The chemical problem at this site was to satisfy grease and charge side by side. The target, a DNA binding protein from an unclassified Caudoviricetes phage, offered a helical face bearing Met17 and Met20, edged by polar Asn12, Asn13 and Gln16. Nearby lay its acidic Asp63, Glu65, Asp67 and Asp68.

The target sequence: MAQKHTPTKAGNNLNQMRIMAGHTQQSLADAAGVSQKTISAIETGRIPFPTIQTAFSLAQALDCEPDDFMEFTFKKKPKTSTKLSSLKKKLSK

The starting binder, a nanobody: QVQLAESGGGLVQPGGSLRLSCSASGGTSGIRIMGWYRQAPGKQRELVASISMSESGKTNYADSVKGRFTISRDNVEKRVYLEMNNLKPEDTAVYYCNAWARGTLYWGQGTQVTVSS

Numbering runs sequentially along each chain, without an antibody scheme. Every structure and outcome here was a computed prediction, untested by experiment.

At the outset, the binder's Ile33 and Trp100 covered the target's methionines, Arg32 paired with target Glu65 and Asp68, and Ser52 and Ser54 hydrogen-bonded to target Asp63. Each mutant was compared with the parent sequence, meaning the best design up to that point.

The first mutant had serine in place of Gly35 and threonine in place of Ser54, and its predicted interface became much weaker. The model could not place it reliably. Gly35, in CDR1, had grazed target Met20, while Ser54, in CDR2, had bonded to target Asp63. Either added bulk could have interfered.

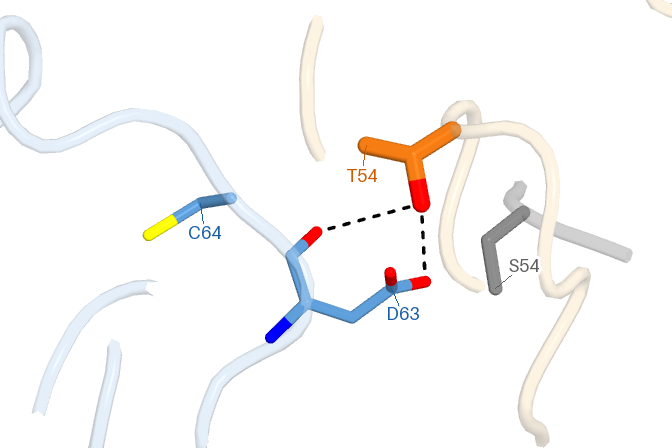
Threonine in place of Ser54 near target Asp63 and Cys64, with the old side chain gray, the new one orange and target residues blue. These views use one predicted model apiece and draw its polar contacts as dashes; some don't hold up in repeat predictions, and the text doesn't count them.

For arginine in place of Ile33 and tyrosine in place of Trp100, the model returned essentially unaltered binding. Position 33 shifted from target Met17 and Met20 to Met20 and Ala21. In CDR3, tyrosine kept target Met17 but gave up Asn13 and Asp68. A new hydrogen bond from framework Asn60 to the target's Met20 backbone may have compensated. The parent sequence stayed.

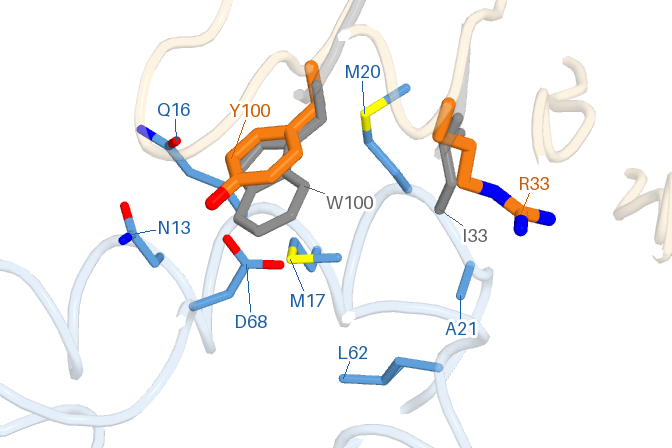
Tyrosine in place of Trp100 and arginine in place of Ile33, with target Asn13, Met17, Met20, Ala21 and Asp68.

With serine in place of Gly35 and glutamine in place of Trp100, predicted binding moved sharply downward. No dependable pose emerged. Glutamine removed the ring that had covered target Met17, but this mutant also shared Ser35 with the first, so either could have been responsible.

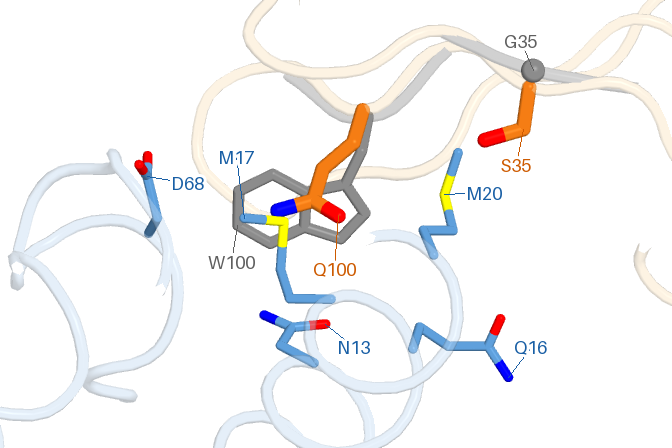
Glutamine in place of Trp100 and serine in place of Gly35, laid onto the parent's pose near target Asn13, Met17 and Met20.

Under tyrosine in place of Gly35 and lysine in place of Gly103, the modelled interface became far weaker. Its geometry was uncertain. Gly103, in CDR3, had bonded through its backbone to target Asn13, and large side chains at two former glycines may have prevented a close approach.

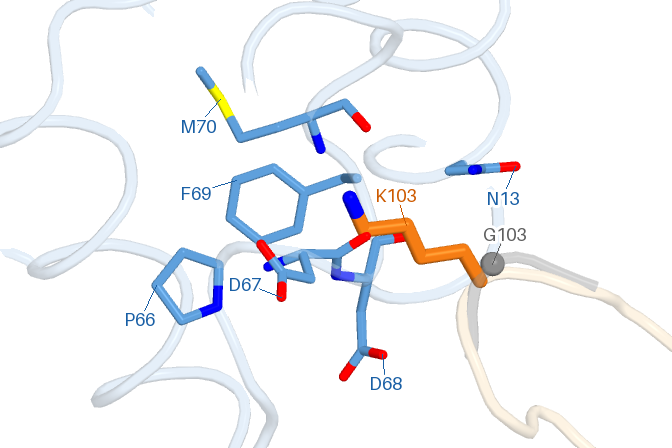
Lysine in place of Gly103, laid onto the parent's pose near target Asn13, Asp67 and Asp68.

Proline in place of Ser52 and histidine in place of Leu105 gave impaired binding in the model. There was no trustworthy pose to inspect. Proline lacks the hydroxyl that Ser52 had offered target Asp63, and histidine is more polar than the leucine that had rested against target Gln16.

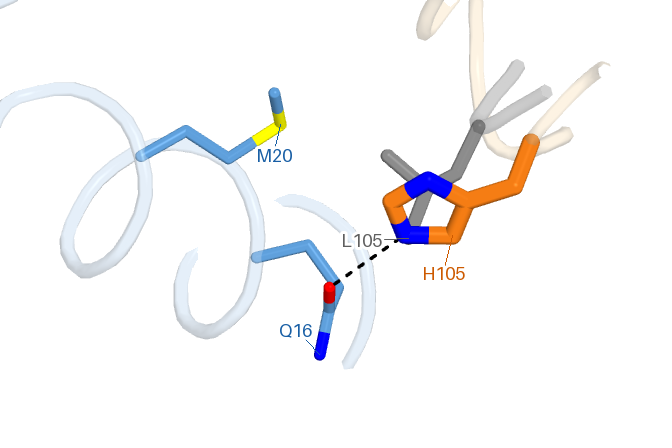
Histidine in place of Leu105, with target Gln16 and Met20.

After aspartate in place of Ser54 and isoleucine in place of Asn98, computed binding moved downward. The docking was unresolved. Aspartate plausibly repelled target Asp63, the serine's former partner, while branched isoleucine may have fitted poorly where CDR3's Asn98 had met target Met20.

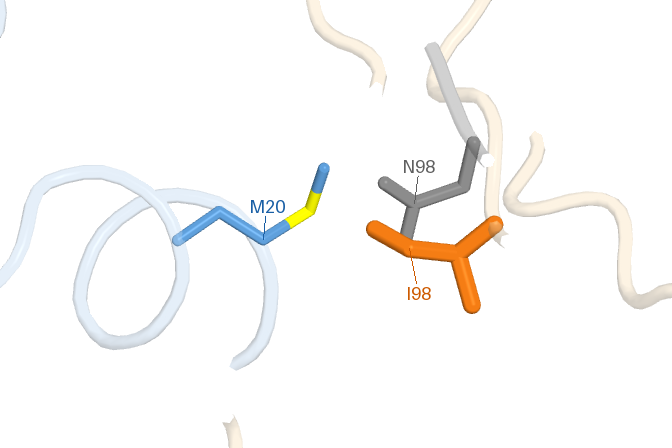
Isoleucine in place of Asn98, beside target Met20.

With leucine in place of Met34 and lysine in place of Arg102, the predicted interface became weaker. No pose could be trusted. The original residues had only brushed target Met20 and Asp68, respectively, so contacts did not explain the cost of such conservative replacements.

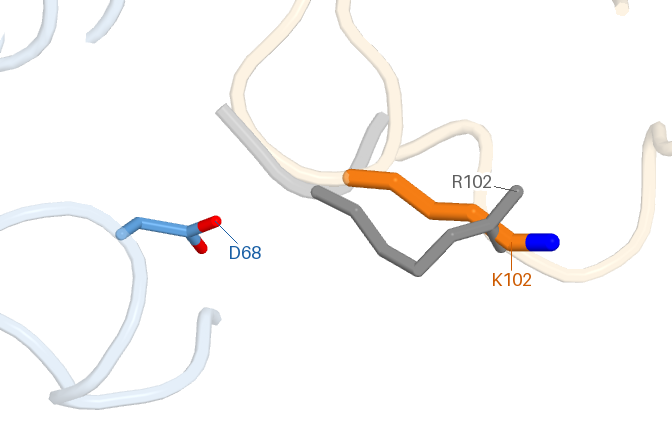
Lysine in place of Arg102, near target Asp68.

For asparagine in place of Ser50 and valine in place of Ser56, the model reported impaired binding. It found no convincing arrangement. In CDR2, Ser50 had nestled against target Met20 and bonded to its backbone, a fit that a longer side chain might spoil. Ser56 had hardly reached target Asp63.

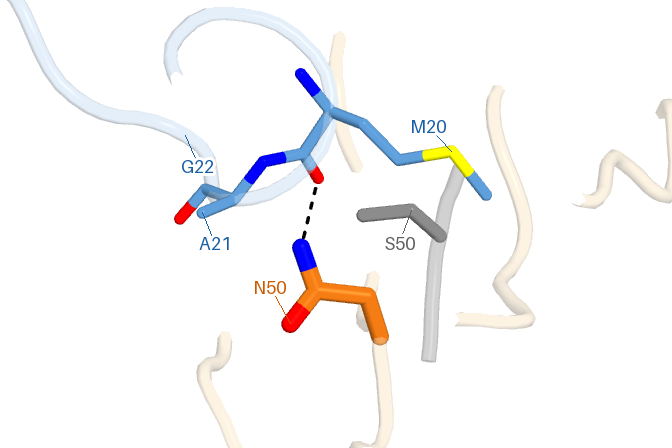
Asparagine in place of Ser50, with target Met20, Ala21 and Gly22.

With histidine in place of Ser50 and isoleucine in place of Asn98, predicted binding fell steeply. Again the pose was unsettled. Both positions had touched target Met20, and enlarging them together probably crowded it.

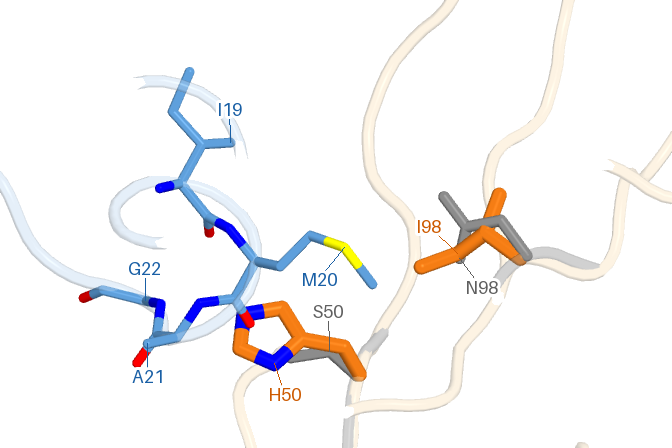
Histidine in place of Ser50 and isoleucine in place of Asn98, laid onto the parent's pose around target Ile19 through Gly22.

Under arginine in place of Ser56 and phenylalanine in place of Trp100, the modelled interface became much stronger. Arg56 lay against target Asp63 and formed a salt bridge that serine could not. Phenylalanine kept target Asn13 and Met17, trading Asp68 for Gln16. Binder Arg32 gained packing with target Met17 and Glu65, although framework Leu47 left target Ile19. Complementary charge and a compact nonpolar ring both made chemical sense, but neither was tested alone. This mutant became the parent sequence.

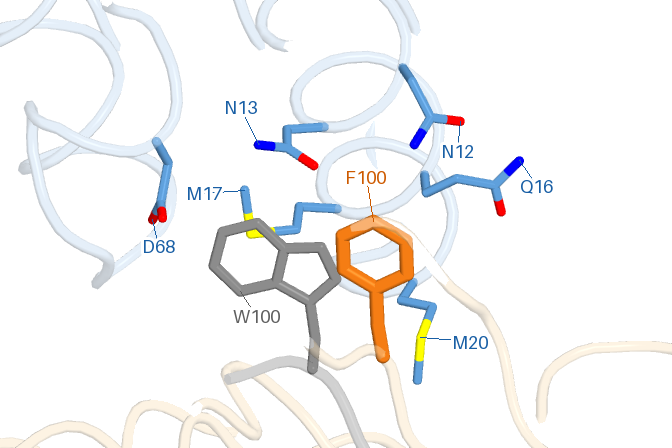
Phenylalanine in place of Trp100, with target Asn13, Gln16, Met17 and Asp68.

Tryptophan in place of Met53 and glycine in place of Glu55 gave improved binding in the model. Position 53 made no persistent contact before or after, and Gly55 only just reached target Asp63. Around that aspartate, binder Arg56 gained a backbone hydrogen bond, while Ser54 lost its bond and Ser52 lost one to the target backbone. Removing a negative charge and loosening CDR2 may have helped, though tryptophan's share was unknown. Both replacements were carried forward.

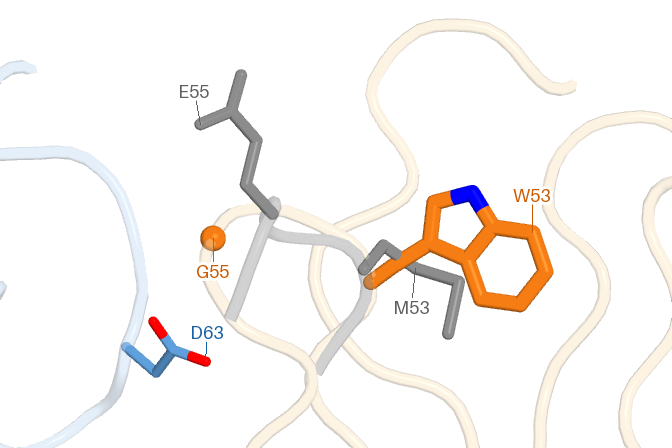
Glycine in place of Glu55 and tryptophan in place of Met53 near target Asp63, with the old binder laid onto the new pose.

After glutamate in place of Arg32 and glutamate in place of Asn98, computed binding moved far downward. Arg32, in CDR1, had by now been forming salt bridges with target Asp67 and Asp68. Glu32 still touched target Met17 but put like charge beside Asp68, a likely source of repulsion. Glu98 stayed against target Met20, an unpromising neighbour for a carboxylate, and Gly103 lost the backbone bond it had been making to target Asn12.

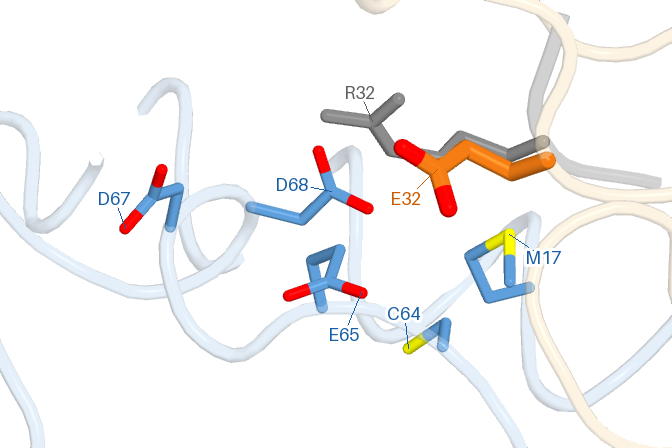
Glutamate in place of Arg32, with target Met17, Glu65, Asp67 and Asp68.

With asparagine in place of Arg32 and phenylalanine in place of Ser50, the predicted interface became much weaker. No reliable complex formed in the model. Neutral asparagine could not supply the salt bridges, and phenylalanine could not reproduce serine's hydrogen bond to the target's Met20 backbone.

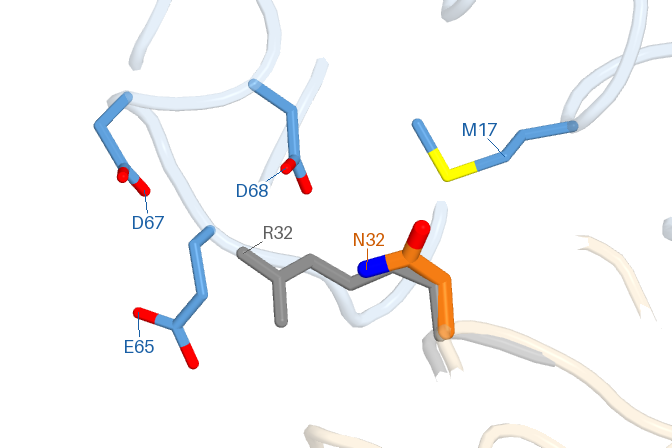
Asparagine in place of Arg32, laid onto the parent's pose near target Met17, Glu65, Asp67 and Asp68.

For proline in place of Ser29 and arginine in place of Gly35, the model gave severely impaired binding. The pose was indeterminate. Ser29 had made no lasting contact, though proline could have reshaped CDR1. Every mutant with a side chain at position 35 had fared poorly, suggesting little room beside target Met20.

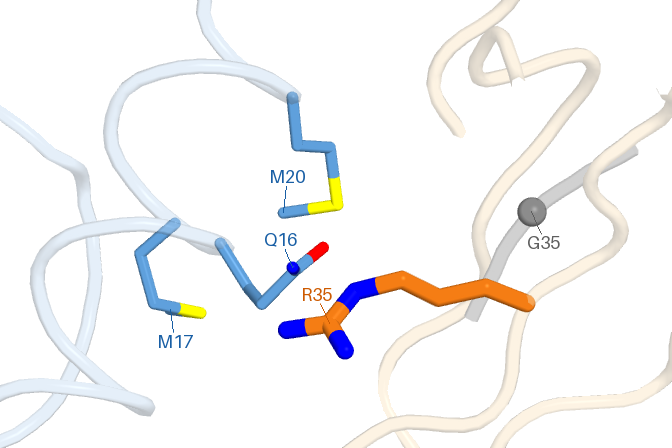
Arginine in place of Gly35, with target Gln16, Met17 and Met20.

With tyrosine in place of Lys58 and asparagine in place of Gly103, predicted binding moved downward. In CDR2, tyrosine still lay against target Asp63 but lost Lys58's hydrogen bonds to that residue and to the target's Ala61 backbone. Asn103 merely grazed target Asn13, whereas glycine had bonded to Asn12. Polar anchors had thus gone from both sides of the site, and either loss might have mattered.

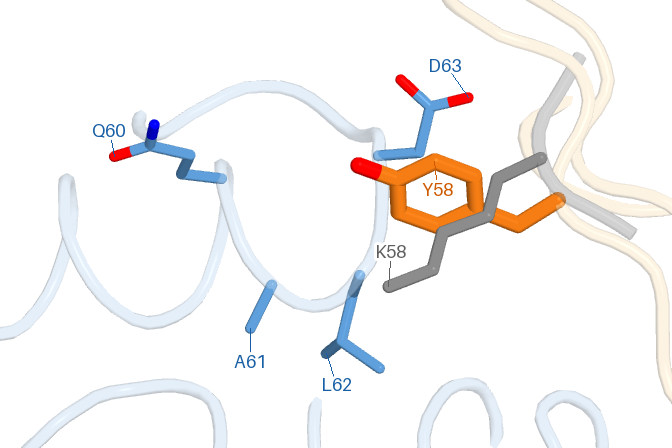
Tyrosine in place of Lys58, with target Gln60, Ala61, Leu62 and Asp63.

Under alanine in place of Gly27 and alanine in place of Gly57, the modelled interface became neither stronger nor weaker. Position 27 stayed clear of the target. Binder positions 57 and 58 both lost backbone bonds to target Asp63, so that network apparently had some slack. The parent sequence was retained.

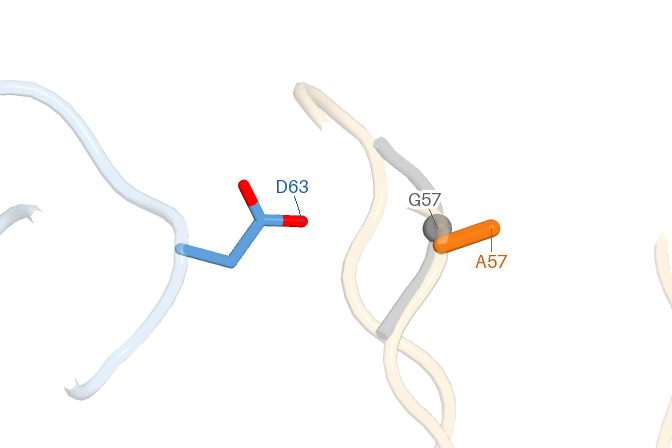
Alanine in place of Gly57, beside target Asp63.

Leucine in place of Gly27 and glutamine in place of Arg102 left binding about unaltered in the model. Neither position held a consistent contact before or after, which probably explained the indifference. Neither replacement was kept.

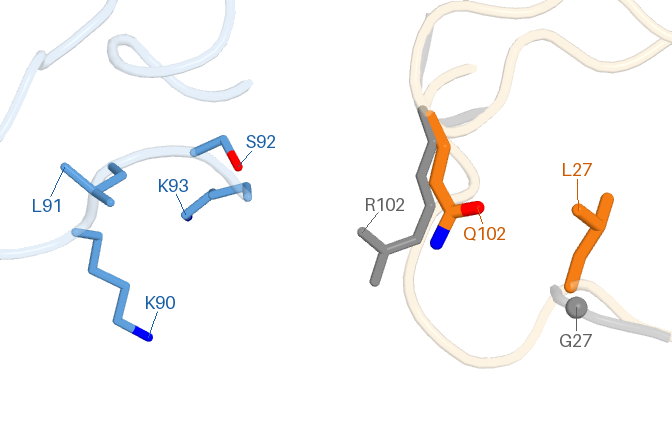
Glutamine in place of Arg102 and leucine in place of Gly27, with target Lys90 through Lys93.

After aspartate in place of Gly27 and serine in place of Phe100, computed binding moved downward. Asp27 remained out of contact. Serine exchanged the ring's packing against target Asn13, Gln16 and Met17 for a hydrogen bond to Gln16. Binder Gly103 switched from target Asn12 to Gln16, and Ile33 and Leu105 gained packing, but these adjustments seemingly could not replace the aromatic surface.

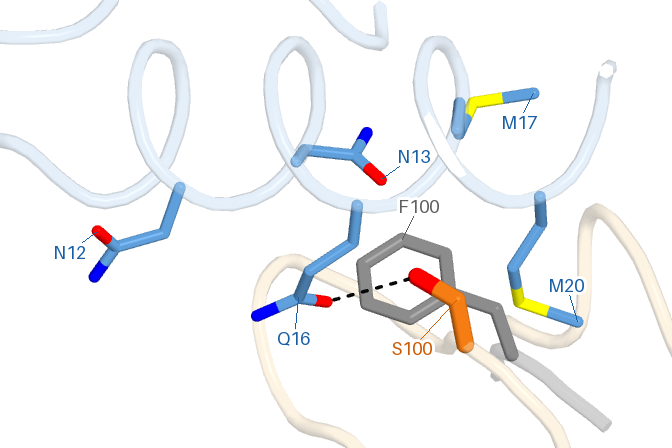
Serine in place of Phe100, with target Asn12, Asn13, Gln16, Met17 and Met20.

The best design overall carried Trp53, Gly55, Arg56 and Phe100. It had a confidently modelled interface and was predicted to bind far better than the start.

Its sequence: QVQLAESGGGLVQPGGSLRLSCSASGGTSGIRIMGWYRQAPGKQRELVASISWSGRGKTNYADSVKGRFTISRDNVEKRVYLEMNNLKPEDTAVYYCNAFARGTLYWGQGTQVTVSS

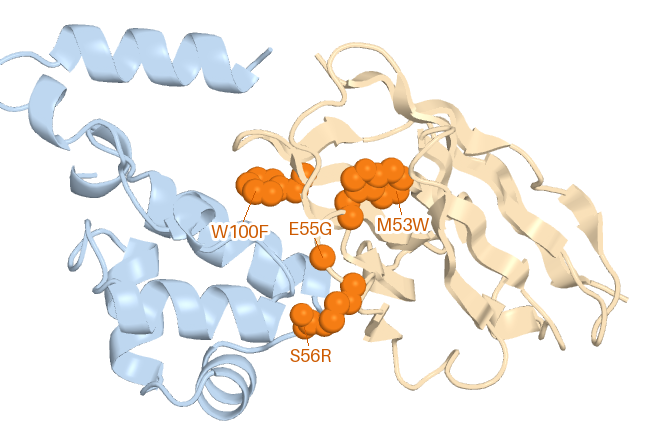
The final complex, with the target pale blue, the binder pale orange and side chains that differ from the start as orange spheres.

So what did this target want? Because replacements came in pairs, the lessons for single positions remained inferences. The predictions favored an aromatic ring at binder position 100 over target Met17, with phenylalanine in the best design, and Arg32 facing target Asp67 and Asp68. Around target Met20, they favored a close fit from Ile33, Asn98 and a small, hydrogen-bonding Ser50, with glycine left at 35. At target Asp63, they favored a CDR2 rich in hydrogen-bond donors, including Ser52, Arg56 and Lys58, whose backbone came to matter alongside its side chains. Gly103 supplied a backbone bond to the target's polar edge, while position 27 appeared tolerant. The predictions argued against acids facing the target's carboxylates, extra bulk at 35, 50 or 103, and a polar, non-aromatic side chain at 100.